Fitting a nanobody to an MTH865 family protein

The surface covered by this nanobody was a helix and the loop leading into it, both rich in aspartate and glutamate, with a lysine near either end of the patch. It belonged to the target, an MTH865 family protein from Euryarchaeota. Every structure and every effect on binding described here was computed, not measured.

Target sequence: MGNIEEELREQFFEAFSPATYPISNQMDLVPTLPNGMSTRFESGDFSMTVIELSMRLSDKQDFPYETVEDLIEDLIDGMKEKGII

Starting nanobody: QVQLVESGGGLVQAGGTLKLSCAASGSISSLYKLAWYRQAPGKQRELVASIRIDGRTFYADSVKGRFTISKDNAENTLYLRMNSLKPEDTAVYYCKAVDRSEDSSEKYWGQGTQVTVSS

Folding the sequences together gives this model.
């Protein structure tokens, strides 16, 4: 549980930090993602793509995001609230 | 629903101090994130500062070190203490709240309060 969160934070940072901030919507992330919406994050048995996360967490996003750290915190908090992690 | 009311704006000379308040009322679930935005004439609205439910804060570079965001959870009130004000800080300041419930997240905006900094 704690290990999965740390591993995902690292992966989210690597994937999302290259985007140009502020980001106004999900599509602003896509140009710099390794595999666009199909970019996959993995930790042990956990495996989800950007599009799967977007579908599950759309109600937990608060665009625009000024920094990658702000985006990642909402992602992690949303995943915990939804029981994904 | 949630209503946000800003107060504390006004005219102040450069170098001065103001404290803005934003009182939240209505059917509040959980104020997950509170923020101050500002909009100067002819410009896009920009984030000034925010504070999350756990107390983590963010400040725009243009105000870092001069402005302090804080909140009073018992009174559901957000504050912005603005020190060393500059003419560039002249804008309408808006309060924003992200109110979260179990399966939804709602965003609310206040009406704005004018801050004018004379040189």
């Amino acid at each position: 549980m704690g290990n999965i969160e740390e591993e995902l934070r690292e992966q989210f940072f690597e994937a999302f930090s290259p985007a140009t901030y502020p980001i106004s919507n999900q599509m602003d992330l896509v140009p710099t993602l390794p595999n666009g919406m199909s970019t996959r994050f993995e930790s042990g048995d956990f495996s989800m793509t950007v599009i799967e996360l977007s579908m599950r967490l759309s109600d937990k996003q608060d665009f625009p995001y000024e920094t990658v750290e702000d985006l990642i915190e909402d992602l992690i908090d949303g995943m915990k609230e939804k029981g994904i992690i | 629903q949630v209503q946000l009311v800003e107060s504390g704006g006004g005219l102040v000379q450069a170098g001065g101090t103001l404290k803005l308040s934003c009182a939240a009322s209505g059917s509040i679930s959980s104020l997950y994130k509170l923020a101050w935005y500002r909009q100067a004439p002819g410009k896009q609205r920009e984030l000034v500062a925010s504070i999350r439910i756990d107390g983590r804060t963010f400040y725009a570079d243009s105000v870092k070190g001069r402005f302090t965001i804080s909140k009073d959870n018992a009174e559901n009130t957000l504050y912005l203490r603005m020190n060393s004000l500059k003419p560039e800080d002249t804008a309408v300041y808006y309060c924003k709240a992200v109110d979260r419930s179990e399966d939804s997240s709602e965003k609310y905006w206040g009406q704005g309060t004018q801050v004018t900094v004379s040189s």

Residues are numbered sequentially along each chain, without an antibody numbering scheme. The nanobody reached the target through its binding loops, CDR1, CDR2 and CDR3, and through Leu47 of its framework. Each round altered the best design so far, called the reference, and was judged against it.

Round 1 made S101D+S105N+K107H in CDR3. Ser101 and Ser105 had grazed the target's Lys60 and Asp59, respectively, while Lys107 formed a salt bridge with its Asp62. With these substitutions, recognition of the target was predicted to deteriorate. No reliable binding pose emerged. Histidine is mostly uncharged, so a lost salt bridge was one plausible cause.

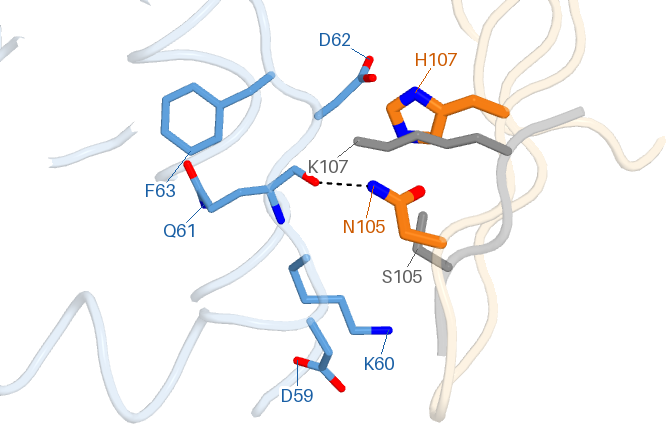
K107H and S105N near target Asp59 and Asp62, with old side chains in gray, new ones in orange and target residues in blue. Dashes in these pictures mark polar contacts in a single prediction; some don't hold up in repeat predictions, and the text doesn't count them.

Round 2 tried F58L in CDR2, where Phe58 had rested against target Glu66 and Thr67. Following the substitution, the modelled complex was more stable, and this became the reference. Leu58 lay against Glu69 and Asp70 on the target helix, and binder Arg56 gained a salt bridge to target Asp77, though it also neared the like-charged target Arg9. The smaller side chain may have let CDR2 settle against the helix.

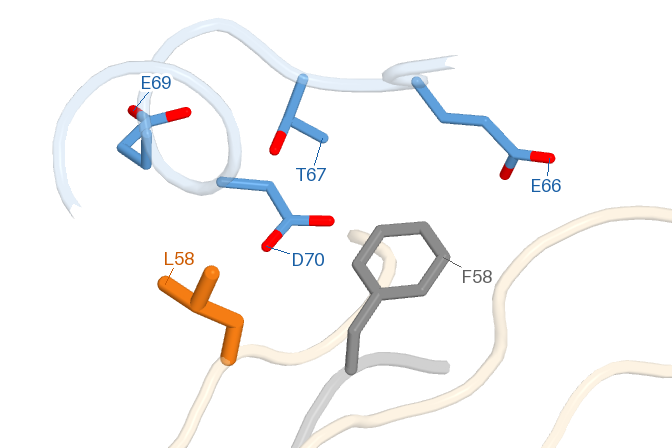
F58L beside target Glu66, Thr67, Glu69 and Asp70.

Round 3 combined Y32F+R52S+S105N. Tyr32 in CDR1 had hydrogen-bonded to target Asp74 and Asp77, Arg52 in CDR2 had paired with those acids and Asp70, and Ser105 had brushed target Asp59. Predicted affinity came out far behind the reference, with no dependable pose. Removing both a hydroxyl and a positive charge probably left the helix's aspartates short of partners.

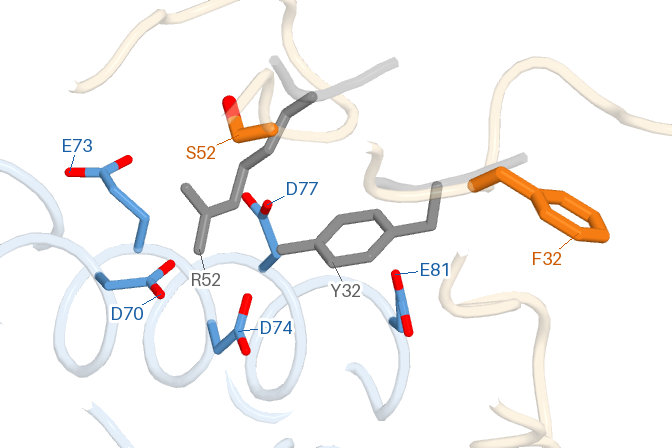
R52S and Y32F, overlaid on the reference pose, near target Asp70, Asp74 and Asp77.

In round 4 the binder was changed by R56V. Arg56 in CDR2 had formed salt bridges with target Glu73 and Asp77, close to target Arg9. What followed for predicted binding was severe impairment. The variant could not be placed with confidence, perhaps because this particular sequence depended on those bridges.

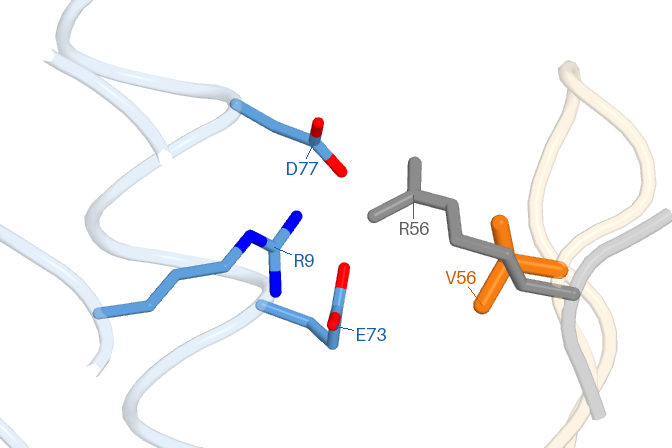
R56V beside target Arg9, Glu73 and Asp77.

Round 5 tested R52K. Besides its salt bridges, Arg52 had hydrogen-bonded to the backbone of target Asp70 and leaned on target Glu73. With lysine there, recognition was expected to deteriorate. Lys52 kept the bridges to target Asp74 and Asp77 but lost Asp70, as did binder Lys33. Charge alone seemed insufficient, since arginine's broad guanidinium group can reach more partners than lysine's amine.

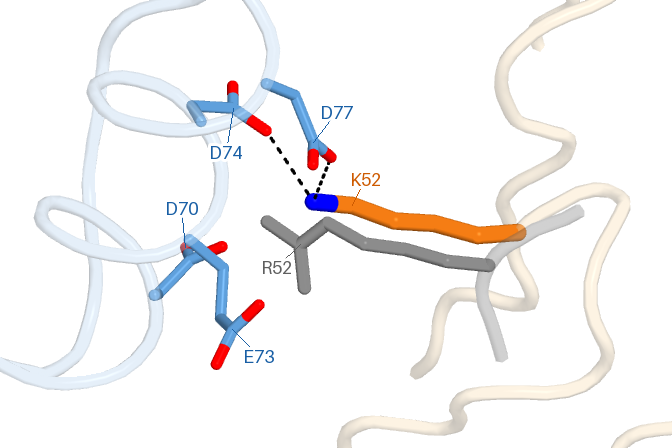
R52K facing target Asp70, Glu73, Asp74 and Asp77.

Round 6 introduced R100W in CDR3. Arg100 had paired with target Glu81 and bonded to the backbone of target Lys60, near that lysine's positive charge. After the substitution, the computed complex was more stable, and the variant became the reference. Trp100 lay across target Lys60, Asp77, Gly78 and Glu81. Its flat ring probably covered the space over the glycine while removing the repulsion from the lysine.

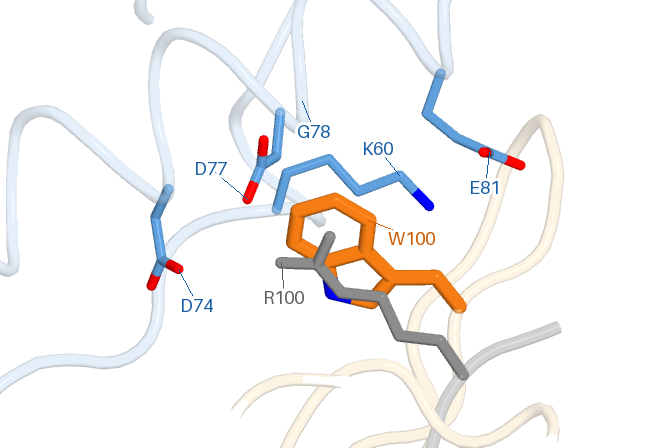
R100W among target Lys60, Asp77, Gly78 and Glu81.

Round 7 made K33Y in CDR1, where Lys33 had bridged target Asp62 and Asp74. Set against the reference, predicted affinity fell far behind, and no convincing pose appeared. A bulky neutral ring was likely a poor match for a site between carboxylates.

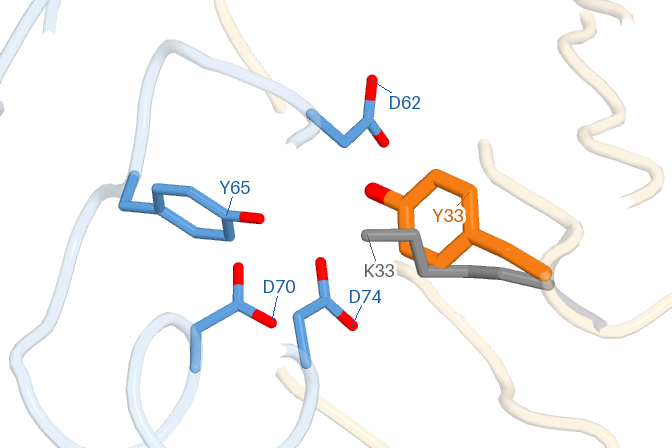
K33Y, overlaid on the reference pose, near target Asp62 and Asp74.

Round 8 changed the binder by Y32H+W100R. Tyr32 had bonded to target Asp74 and Asp77, and Trp100 had covered the patch around target Gly78. The result was a large impairment in modelled binding. His32 held only target Asp77, while Arg100 formed salt bridges with target Asp74 and Glu81. Those bridges apparently could not make up for the lost packing and hydrogen bonding.

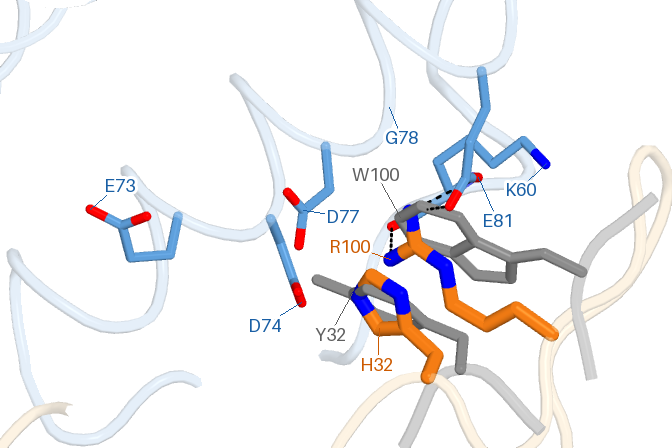
W100R and Y32H near target Lys60, Asp74, Asp77 and Glu81.

Round 9 tried K33W+R56Y+S105D. Lys33 had paired with target Asp62 and Asp74, Arg56 with target Glu73 and Asp77, and Ser105 with the backbone of target Asp59. With all three made, recognition was predicted to deteriorate sharply. No trustworthy pose remained, plausibly because the binder had become more negative opposite an acidic surface.

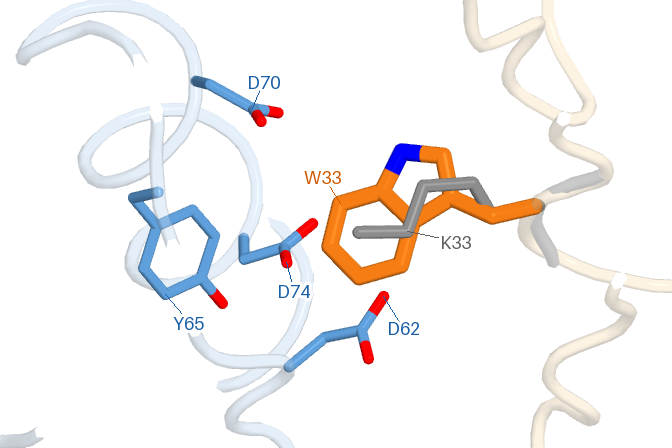
K33W, overlaid on the reference pose, near target Asp62, Tyr65 and Asp74.

Round 10 tested D103N in CDR3, where Asp103 had formed a salt bridge with target Lys82. Afterwards the modelled complex was about equally stable, so the reference stood. Asn103 only skimmed target Asp59, suggesting that the bridge at the rim had contributed little.

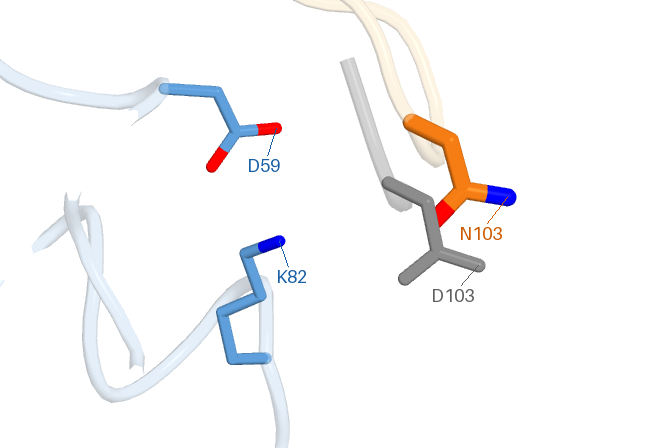
D103N with target Asp59 and Lys82.

Round 11 made S101L. Ser101 had hydrogen-bonded through its backbone to target Lys60. The variant's predicted affinity came out far behind the reference, without a reliable pose. A backbone contact did not readily explain this, though a large nonpolar side chain may have disturbed the loop.

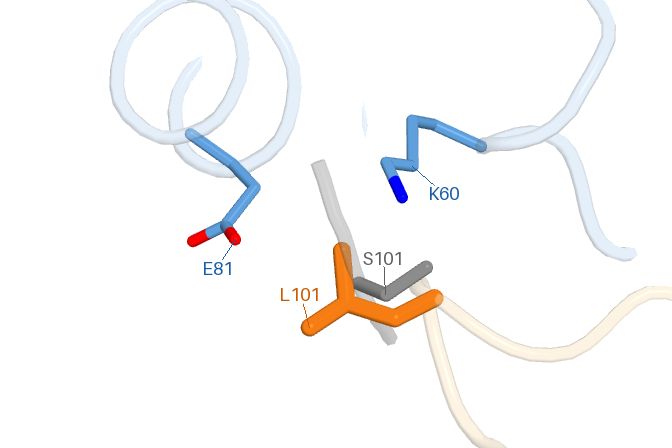
S101L, overlaid on the reference pose, near target Lys60 and Glu81.

Round 12 changed the binder by S101D+S105Q, replacing serines that had bonded to target Lys60 and Asp59, respectively. What followed was enhanced predicted binding, and both entered the reference. Asp101 kept its backbone bond, Gln105 lay against target Asp59 and bonded to the backbones of that residue and target Gln61, and binder Glu102 gained a backbone bond to target Lys60. Glutamine's reach may have helped knit the loops together, but neither substitution was tested alone.

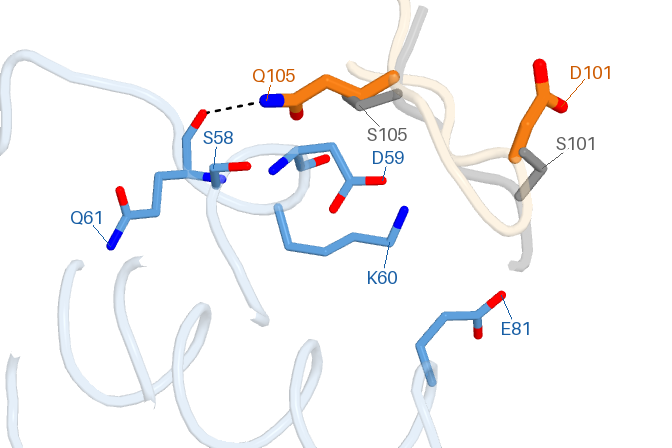
S105Q and S101D along target Asp59, Lys60 and Gln61.

Round 13 combined S50Y+R56F+S104I. Ser50 had scarcely reached target Asp70, Arg56 had bridged target Glu73 and Asp77, and the backbone of Ser104 had bonded to target Asp59 and Lys60. With these in place, recognition was expected to deteriorate greatly. No clear pose formed, and either crowding or lost charge could have been responsible.

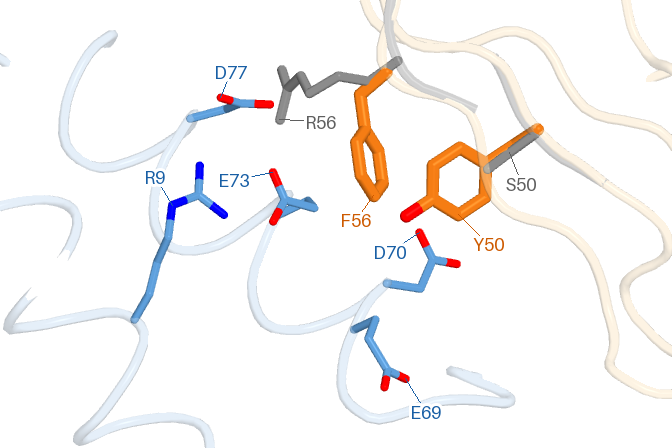
R56F and S50Y, overlaid on the reference pose, near target Asp70, Glu73 and Asp77.

Round 14 tried K107F. Lys107 had paired with target Asp62 and bonded to the backbone of target Gln61. Following the substitution, the computed complex was far less stable and had no dependable pose. Phenylalanine could supply neither interaction, which pointed to a need for positive charge here, in keeping with round 1.

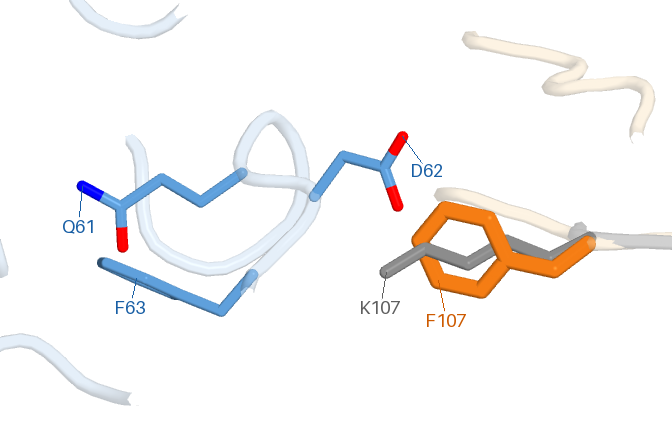
K107F, overlaid on the reference pose, near target Gln61, Asp62 and Phe63.

Round 15 applied R56V to the current reference, where Arg56 still bridged target Glu73 and Asp77. Predicted affinity came out far behind, and the pose was uncertain. The CDR3 substitutions adopted since round 4 apparently did not compensate.

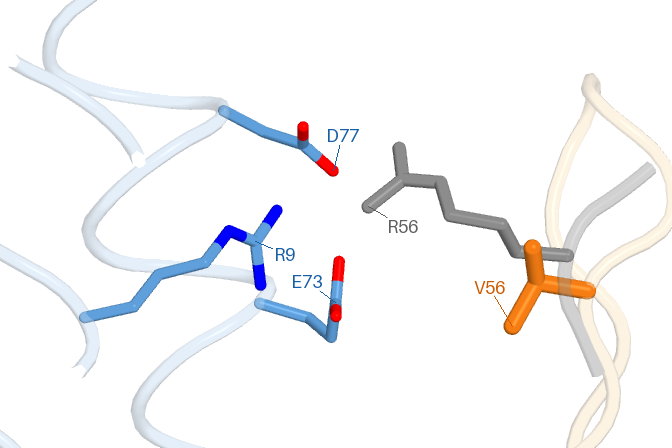
R56V near target Arg9, Glu73 and Asp77.

In round 16 the binder was changed by Y32H alone. Tyr32 had both touched and hydrogen-bonded to target Asp74 and Asp77. The consequence for modelled binding was impairment. His32 bonded only to the former and packed only against the latter, so the shorter ring seemed unable to engage both fully.

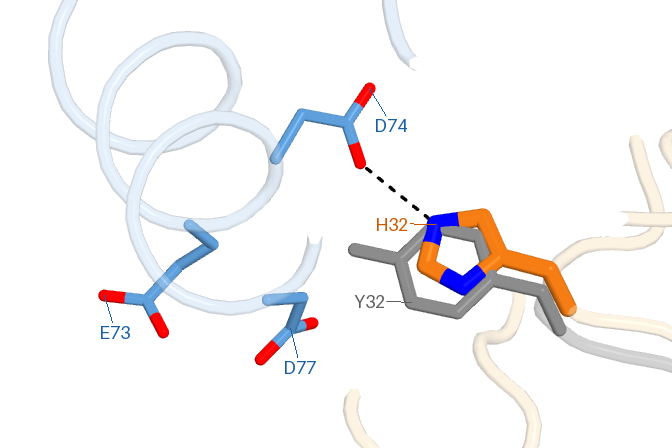
Y32H beside target Glu73, Asp74 and Asp77.

Round 17 made V98P+S104R in CDR3. Val98 had grazed target Asp62, and Ser104 had made backbone bonds to target Asp59 and Lys60. With this pair, recognition was predicted to deteriorate steeply, leaving no credible pose. Proline's rigidity or arginine's bulk may have distorted the loop, despite the added positive charge.

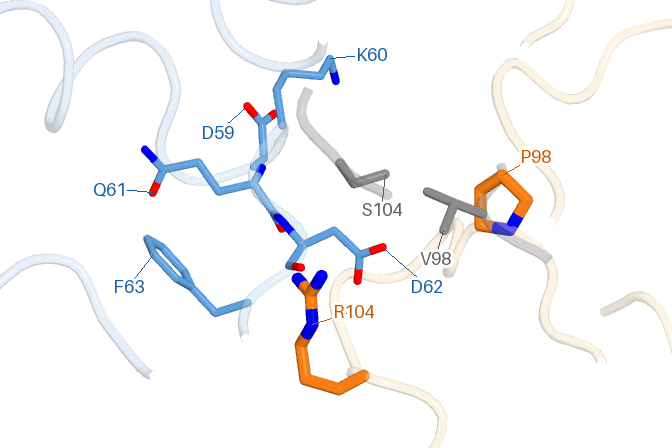
S104R and V98P, overlaid on the reference pose, near target Asp59, Lys60 and Asp62.

Round 18 tested R52N+R56D. Between them, these arginines had engaged target Asp70, Glu73, Asp74 and Asp77. After the substitutions, the modelled complex was far less stable and could not be posed reliably. CDR2 had probably gone from attracting the acidic helix to repelling it.

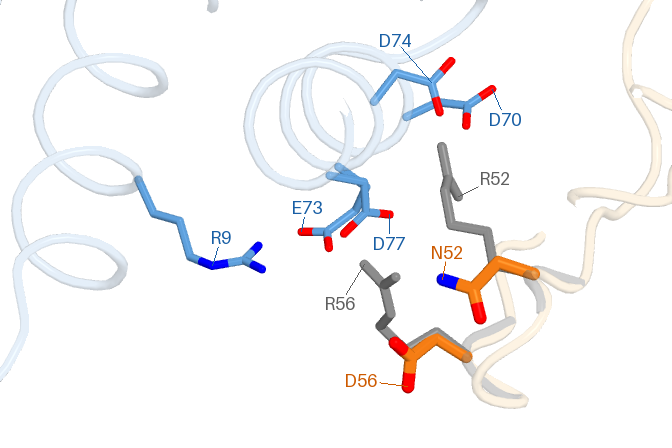
R52N and R56D, overlaid on the reference pose, near target Asp70, Glu73, Asp74 and Asp77.

Round 19 combined D54S+R56V+Q105S. Asp54 in CDR2 had made no lasting target contact, Arg56 had bridged target Glu73 and Asp77 near Arg9, and Gln105 had bonded to target Asp59 and Gln61. Predicted affinity came out ahead, making this the reference. Val56 rested on target Glu73, Ser54 found no steady partner, Ser105 only brushed target Asp59, and binder Glu102 lost its backbone bond.

These contacts did not explain the gain, especially as R56V alone had twice fared badly. Removing Asp54 may have offset the loss of arginine's charge, preserving CDR2's net charge while easing repulsion from target Arg9, but no variant isolated that effect.

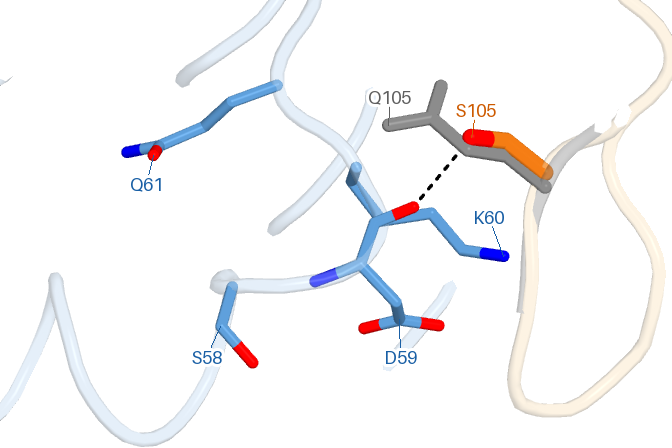
Q105S beside target Asp59, Lys60 and Gln61.

The best design overall came from round 19. It carried D54S+R56V+F58L+R100W+S101D and was predicted to bind far better than the starting nanobody.

Final nanobody: QVQLVESGGGLVQAGGTLKLSCAASGSISSLYKLAWYRQAPGKQRELVASIRISGVTLYADSVKGRFTISKDNAENTLYLRMNSLKPEDTAVYYCKAVDWDEDSSEKYWGQGTQVTVSS

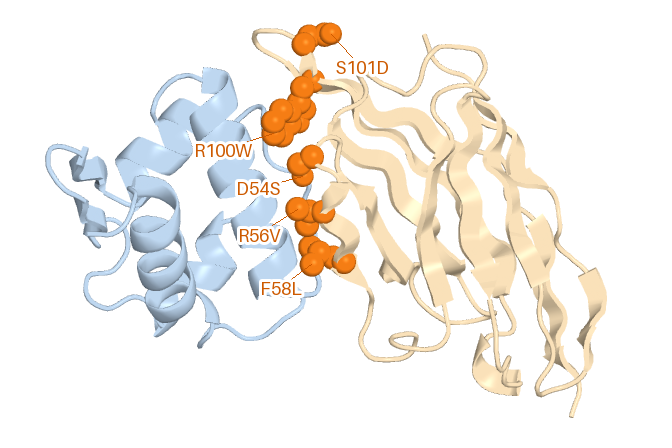
The whole final complex, with the target in pale blue, the binder in pale orange and side chains that differ from the start as orange spheres.

Against this target, the predictions favored positive side chains placed directly on the acids: binder Arg52 on target Asp70 and Asp74, Lys33 between target Asp62 and Asp74, and Lys107 on target Asp62, alongside the binder's untested Lys96. They also preferred tyrosine at binder position 32 for hydrogen bonding, leucine at 58 against the helix, and tryptophan at 100 over target Gly78. Binder Asp101 and Ser104 held the target loop through backbone bonds, whereas the salt bridge from Asp103 looked dispensable.

The predictions disfavored aromatic rings at binder positions 33 and 107, histidine at 32, leucine at 101, and even lysine at 52. Bulky residues at 104 fared poorly too, though only combinations were tried. Valine at 56 was favored only together with D54S+Q105S, which suggested avoiding any loss of positive charge in CDR2 unless a nearby negative charge went with it.